# Mutating a minibinder against a cupin protein

The target is a cupin type-2 domain-containing protein from Pleurocapsales.

Target sequence: MEIFKIPTLLDRLPLIDLNRIESEAAAEVRSSFINLGEFDRGTATLIKYAGETPWERHVDGDEFFYLLEGELRVTLLTEDMQEFVLTSGDTCIVPRNVWHRSKADSQVTLLALIASEHGAVSYAEDPRIAI

Starting binder sequence: SVKAMAYLKWGLFNLFKFYDSGKMTDEEYQRILDKFEEVEKDIKASDAIEKIQEVSDELNKIKEERR

Computed backbone of the complex, before any changes:
Amino acid sequence: MEIFKIPTLLDRLPLIDLNRIESEAAAEVRSSFINLGEFDRGTATLIKYAGETPWERHVDGDEFFYLLEGELRVTLLTEDMQEFVLTSGDTCIVPRNVWHRSKADSQVTLLALIASEHGAVSYAEDPRIAI
Amino acid sequence: SVKAMAYLKWGLFNLFKFYDSGKMTDEEYQRILDKFEEVEKDIKASDAIEKIQEVSDELNKIKEERR
Repeated sequence: MEIFKIPTLLDRLPLIDLNRIESEAAAEVRSSFINLGEFDRGTATLIKYAGETPWERHVDGDEFFYLLEGELRVTLLTEDMQEFVLTSGDTCIVPRNVWHRSKADSQVTLLALIASEHGAVSYAEDPRIAI
Repeated sequence: SVKAMAYLKWGLFNLFKFYDSGKMTDEEYQRILDKFEEVEKDIKASDAIEKIQEVSDELNKIKEERR
């Protein structure tokens, strides 16, 4: 068992700027999240980023978000395409097998716990059509 | 494009998380990483060419004005 002191980690957590073309992408991403360890069949992760993610779906487990800093728009691809805004201190459960994407217009700091690392990423505009 | 770069970085994030889980061999990891880095070069080259074309178009306009 390893103990992580999140306030200490926040002081040195670099930003992943999803919109920055000039950066060396692998180096930026590798250095800019912290693996907090295994959580069930998945991981606990601390990440700071800005920009918009592609669609993701986790097959074998739900995902817990705790937003430490910033404002995060989370979109769930349900029949009605639901949109939610998290602010600092908010938590939510992203249900398994539901496509979701996130948008941070400015930077966010997110603690994410996924129960299983298996899933899919879709770069399509509507992942349901692409099967 | 900016969208393509964002998607590349998120793909790299997923690769690194999976590798950190210990379920991926070093060979598999390096192979996928190399492919992502090849895509990054294509994205950056395409963006640079677009910027060069914009500058060239402006120069061509000046040339037309000086006829």

All structures and changes in binding here are computed predictions, unconfirmed by measurement.

## Round 1: K44E

The binder's loop residue K44 touches target I21, hydrogen-bonds to the S23 backbone and forms a salt bridge with E24. What does reversing its charge do?

The variant ranks better and becomes the reference, the design on which further mutations are made and judged. E44 only grazes target I21, but binder K9 gains target I16 and a salt bridge with E22, and binder I52 meets target Y123. The benefit may come from this resettling.

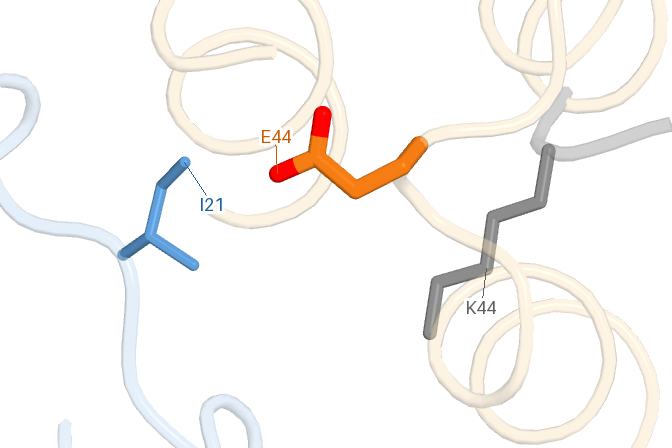
K44E near target I21, with the old binder laid onto the new pose (old side chain gray, new orange, target residues blue). Throughout, dashed lines are the polar contacts of just the one model drawn; the text counts only contacts that most of the models share.

## Round 2: I52V

Binder I52, in helix 3, rests against target Y123. Does shortening it to valine matter?

The rank holds about steady, and I52 stays. Valine still reaches the target's ring, so the extra methyl group seems dispensable.

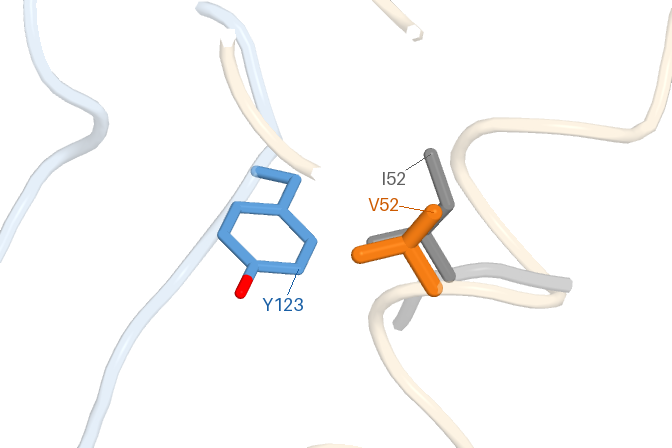
I52V beside target Y123.

## Round 3: Q53W

In helix 3, binder Q53 touches target Y123 and hydrogen-bonds to the backbone of V121 and Y123. How does tryptophan compare?

It ranks about the same and is not kept. W53 lies against target S122, Y123 and A124, where broader contact may offset the lost hydrogen bonds.

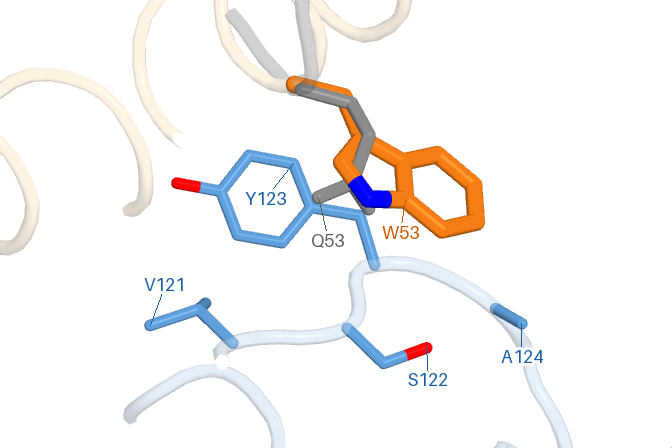
Q53W with target V121, S122, Y123 and A124.

## Round 4: E37L, V39I and A45S

Binder E37 in helix 2 brushes target A26, while nearby V39 and loop residue A45 of the binder make no lasting target contact. What follows from changing all three?

By the model, binding is about as likely as before, so the reference stands. L37 still skims target A26 and the other two remain out of contact, which probably explains the indifference.

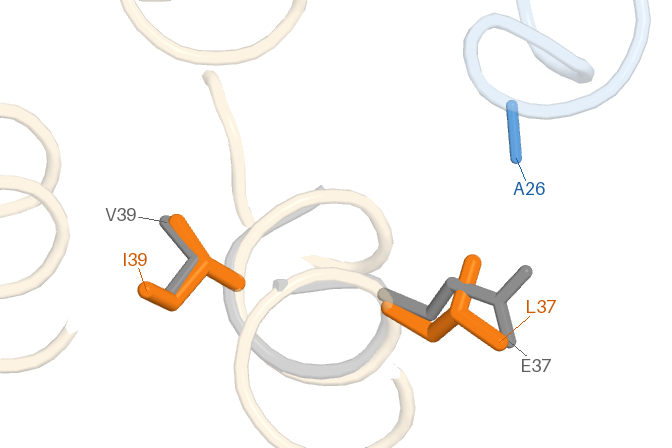
E37L and V39I with target A26.

## Round 5: L12D and K23R

Binder L12, in helix 1, sits against target A25, A26 and V29, and the binder's loop residue K23 grazes target R41. How do aspartate and arginine fare?

The pair ranks worse and is dropped. D12 retains only target V29, while R23 hydrogen-bonds to the backbone of target R41. A short, charged side chain on a nonpolar patch is the likelier cost, though neither mutation is tested alone.

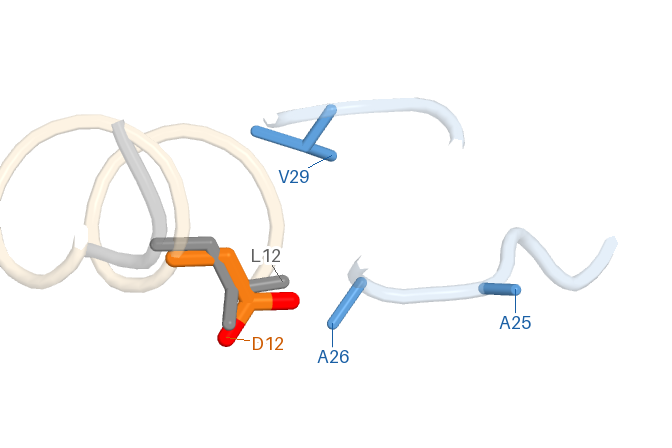
L12D with target A25, A26 and V29.

## Round 6: N14F and I49S

Binder N14 in helix 1 lightly touches target E56 and V121, and binder I49 in helix 3 leans on target Y123. What if the first grows and the second shrinks?

The model finds this variant less likely to bind, leaving the reference in place. F14 presses on target E56 and V121, and S49 loses target Y123. Either crowding a carboxylate with a nonpolar ring or giving up hydrophobic contact could be responsible.

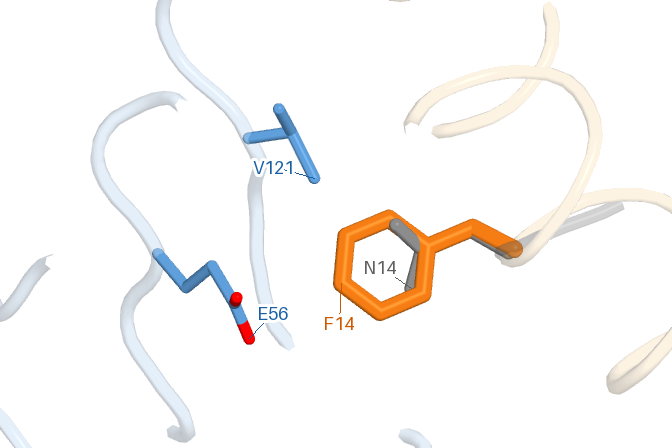
N14F with target E56 and V121.

## Round 7: F13Y

Binder F13, in helix 1, nestles against target F33, T45 and I47. Does adding a hydroxyl change its standing?

The ranking is essentially unchanged, and F13 remains. Tyrosine keeps target F33 and I47 and hydrogen-bonds to T45. The new bond may only repay the cost of taking the hydroxyl out of water.

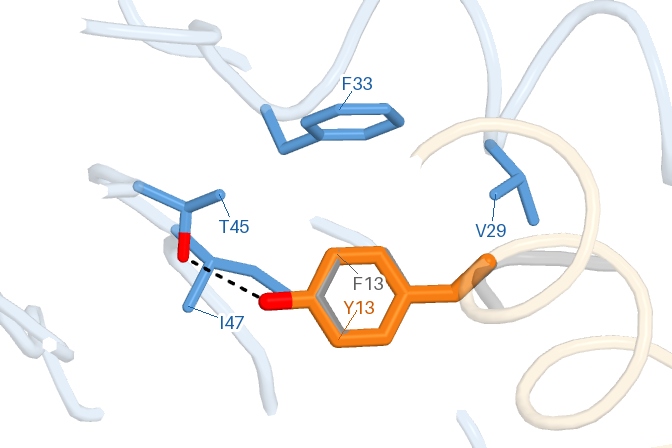
F13Y among target V29, F33, T45 and I47.

## Round 8: L33F, N60R and R67H

Binder L33 in helix 2 grazes target A26, and binder N60 in helix 3 skims target G119, A120 and V121. The binder's terminal R67 touches target H118 and forms a salt bridge with D60. What is the combined effect of replacing them?

The variant ranks roughly level with the reference and is set aside. F33 settles on target A26 and R60 on target G119 and A120, but H67 loses contact and binder K9 loses its bridge to target E22. Gains and losses may cancel.

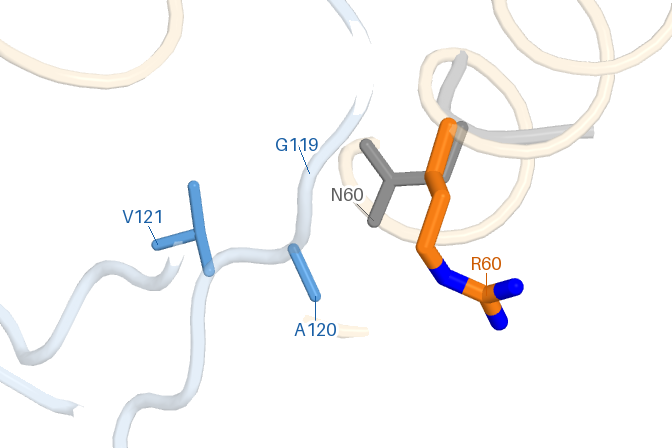
N60R with target G119, A120 and V121.

## Round 9: K9A, I49L and Q53Y

Binder K9, in helix 1, touches target I16, L18, A25 and V29, hydrogen-bonds to the D17 and R20 backbone, and pairs with E22 and E28. Binder I49 and Q53 contact target Y123, with Q53 also bonding to the target backbone there. How does this triple mutation rank?

It ranks far worse and is discarded. The model cannot place the binder reliably, so there are no new contacts to interpret. Losing the lysine's network is a plausible cause, but the other mutations may contribute.

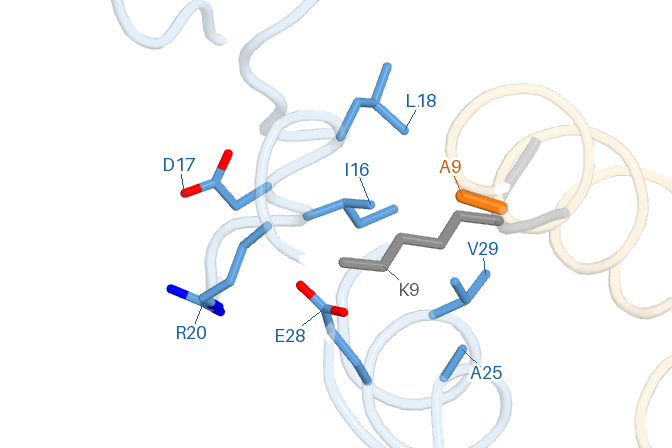
K9A laid onto the earlier design's pose, with target I16, D17, L18, R20, A25, E28 and V29.

## Round 10: E50K and N60Q

In the binder's helix 3, E50 has no stable target partner, and N60 skims target G119, A120 and V121. What do lysine and glutamine bring?

Together they rank higher and enter the reference. Q60 rests on target A120, K50 brushes target I131, and binder Q53 also gains I131. Glutamine's longer reach or a better charge match with this acidic target could help, but the effects are not separated.

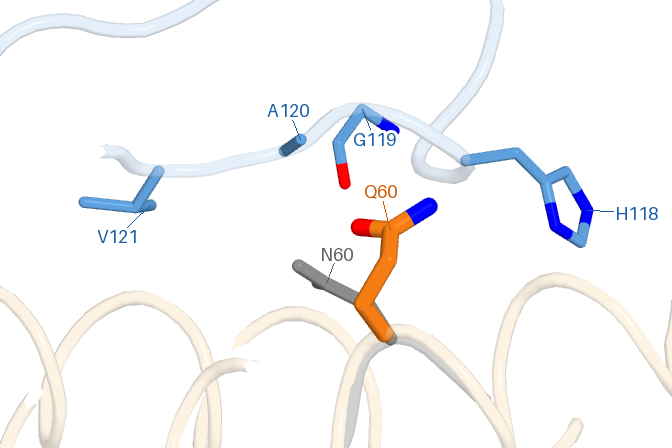
N60Q with target H118, G119, A120 and V121.

## Round 11: K9H, F18K and K50F

Binder K9 bonds to target D17, R20, E22 and E28. Binder F18 in helix 1 lies against target E117, and binder K50 grazes target I131. What happens when all three change?

Binding becomes far less likely, by the model, and the reference is retained. No dependable arrangement of the complex emerges. Histidine, shorter and mostly neutral, probably cannot replace the lysine's bonds, although its share of the loss is unknown.

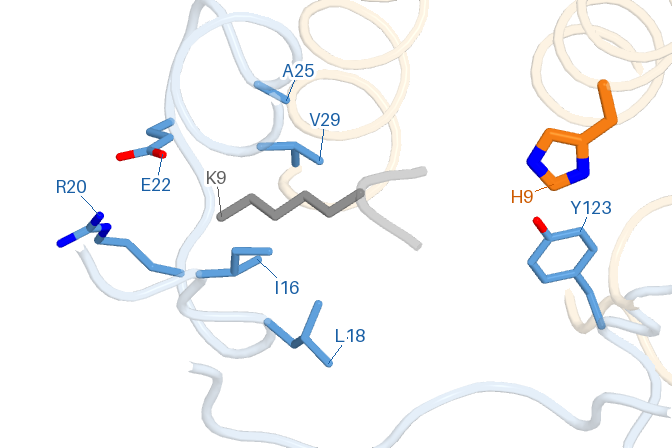
K9H laid onto the earlier design's pose, with target I16, L18, R20, E22, A25, V29 and Y123.

## Round 12: F16Y, K17R and S46K

In helix 1, binder F16 contacts target A26, V29, R30 and F33, while binder K17 only brushes target F33, T43, T45, I114 and E117. The binder's loop residue S46 has no steady partner. Where do these replacements leave the design?

It ranks better, and all three carry forward. Y16 hydrogen-bonds to the target's A26 backbone and keeps its other partners. R17 lies against target T43 and I114 and forms a salt bridge with E117, while K46 stays out of contact. The new polar bonds are a likely explanation, though no single mutation can be credited.

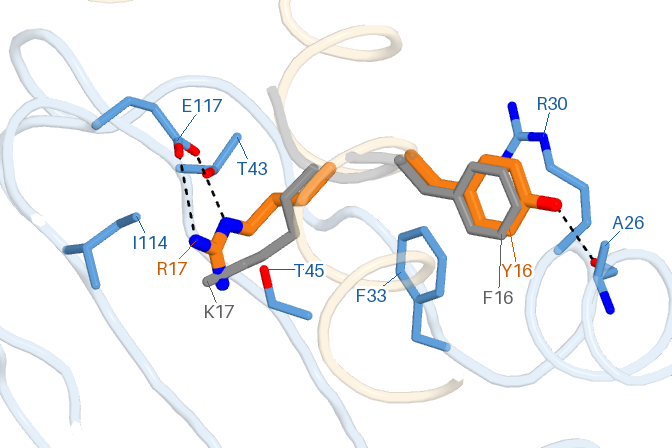
F16Y and K17R with target A26, R30, F33, T43, T45, I114 and E117.

## Round 13: K9A

Binder K9 now touches target I16, L18, A25 and V29, bonds to the D17 and R20 backbone, and pairs with E22. What does alanine do on its own?

The design ranks lower, so K9 stays. A9 merely grazes target I16, L18, I21 and V29, suggesting that lysine's length and charged tip matter. The drop is milder than in round 9, where both the reference and the accompanying mutations differ.

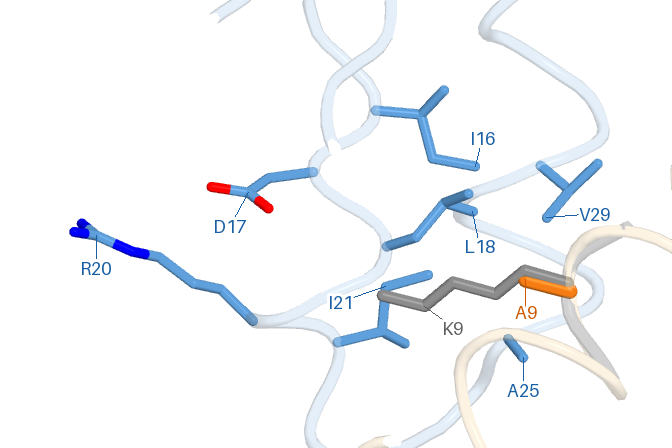
K9A with target I16, D17, L18, R20, I21, A25 and V29.

## Round 14: K9L, F13V and K50E

Binder K9 bonds to target D17, R20 and E22, binder F13 covers target F33, T45 and I47, and binder K50 brushes target I131. How do leucine, valine and glutamate compare?

They rank far lower and are not adopted. L9 keeps target L18, A25 and V29 without the polar bonds, V13 reaches only target I47, and E50 loses contact. Weakening two neighboring anchors on helix 1 probably compounds the damage.

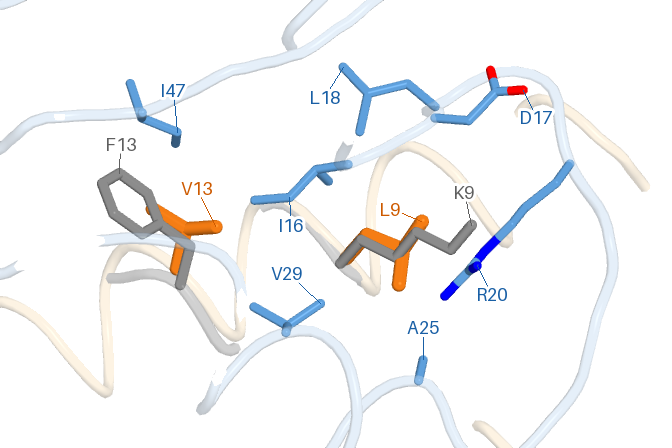
K9L and F13V with target I16, D17, L18, R20, A25, V29 and I47.

## Round 15: F18I and E40R

Binder F18 touches target E117. In helix 2, binder E40 contacts target E24 and A25 and hydrogen-bonds to the A25 backbone. What comes of isoleucine and arginine here?

The reference stays, since this pair ranks worse. I18 still meets target E117, but R40 only skims target S23, and binder K9 loses target I16 and E22. Arginine's side chain cannot accept a hydrogen bond as glutamate's does, which may unsettle this region.

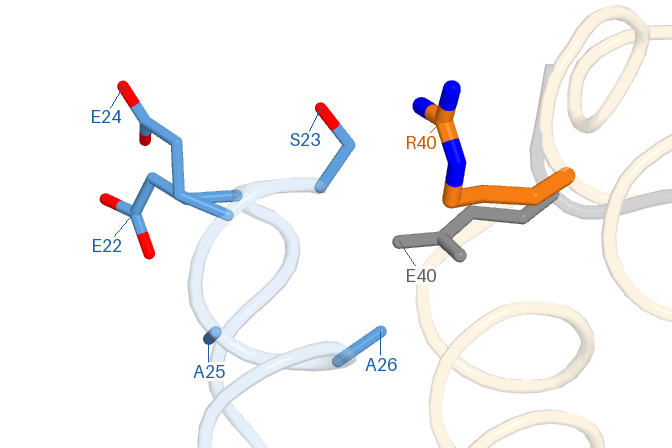
E40R with target E22, S23, E24, A25 and A26.

## Round 16: K50R

Binder K50 makes glancing contact with target I131. Does a different positive side chain matter?

There is no appreciable change in rank, and K50 is kept. R50 grazes the same residue, so the two seem interchangeable here.

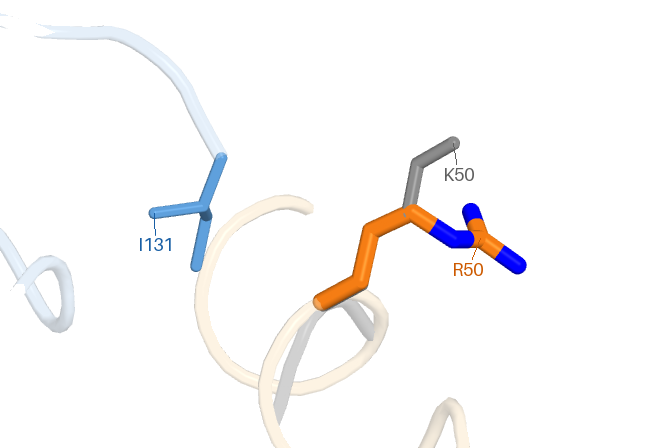
K50R beside target I131.

## What this target wants from a binder

The best design is the reference from round 12. It carries F16Y, K17R, K44E, S46K, E50K and N60Q, and ranks far better than the start.

Final binder sequence: SVKAMAYLKWGLFNLYRFYDSGKMTDEEYQRILDKFEEVEKDIEAKDAIKKIQEVSDELQKIKEERR

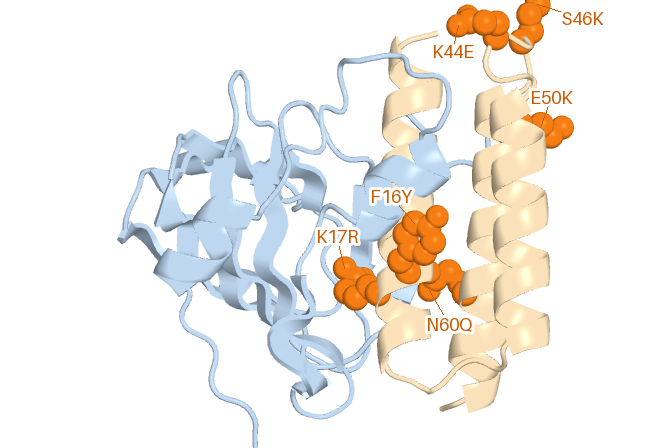
The final complex, with the target pale blue, the binder pale orange and side chains that differ from the start as orange spheres.

The predictions favor an interface carried by the binder's helix 1. Position 9 suits lysine, whose chain crosses a nonpolar patch while its tip bonds to the target's backbone and E22. Leucine suits position 12, against target A26 and V29, and either phenylalanine or tyrosine suits position 13, against target F33 and I47. Binder Y16 and R17, favored as part of one group, add bonds to target A26 and E117. Binder W10 sits among target L18, I47, Y49 and P54, but is never varied.

In support, the predictions favor glutamate at binder positions 40 and 44, and K50 together with Q60. Helix 3 lies along target A120 to Y123 and tolerates valine at 52 or tryptophan at 53.

The clearest thing to avoid is replacing binder K9. On evidence from combined mutations only, the predictions also disfavor aspartate at 12, a small side chain at 13, arginine at 40, and phenylalanine at 14 paired with serine at 49.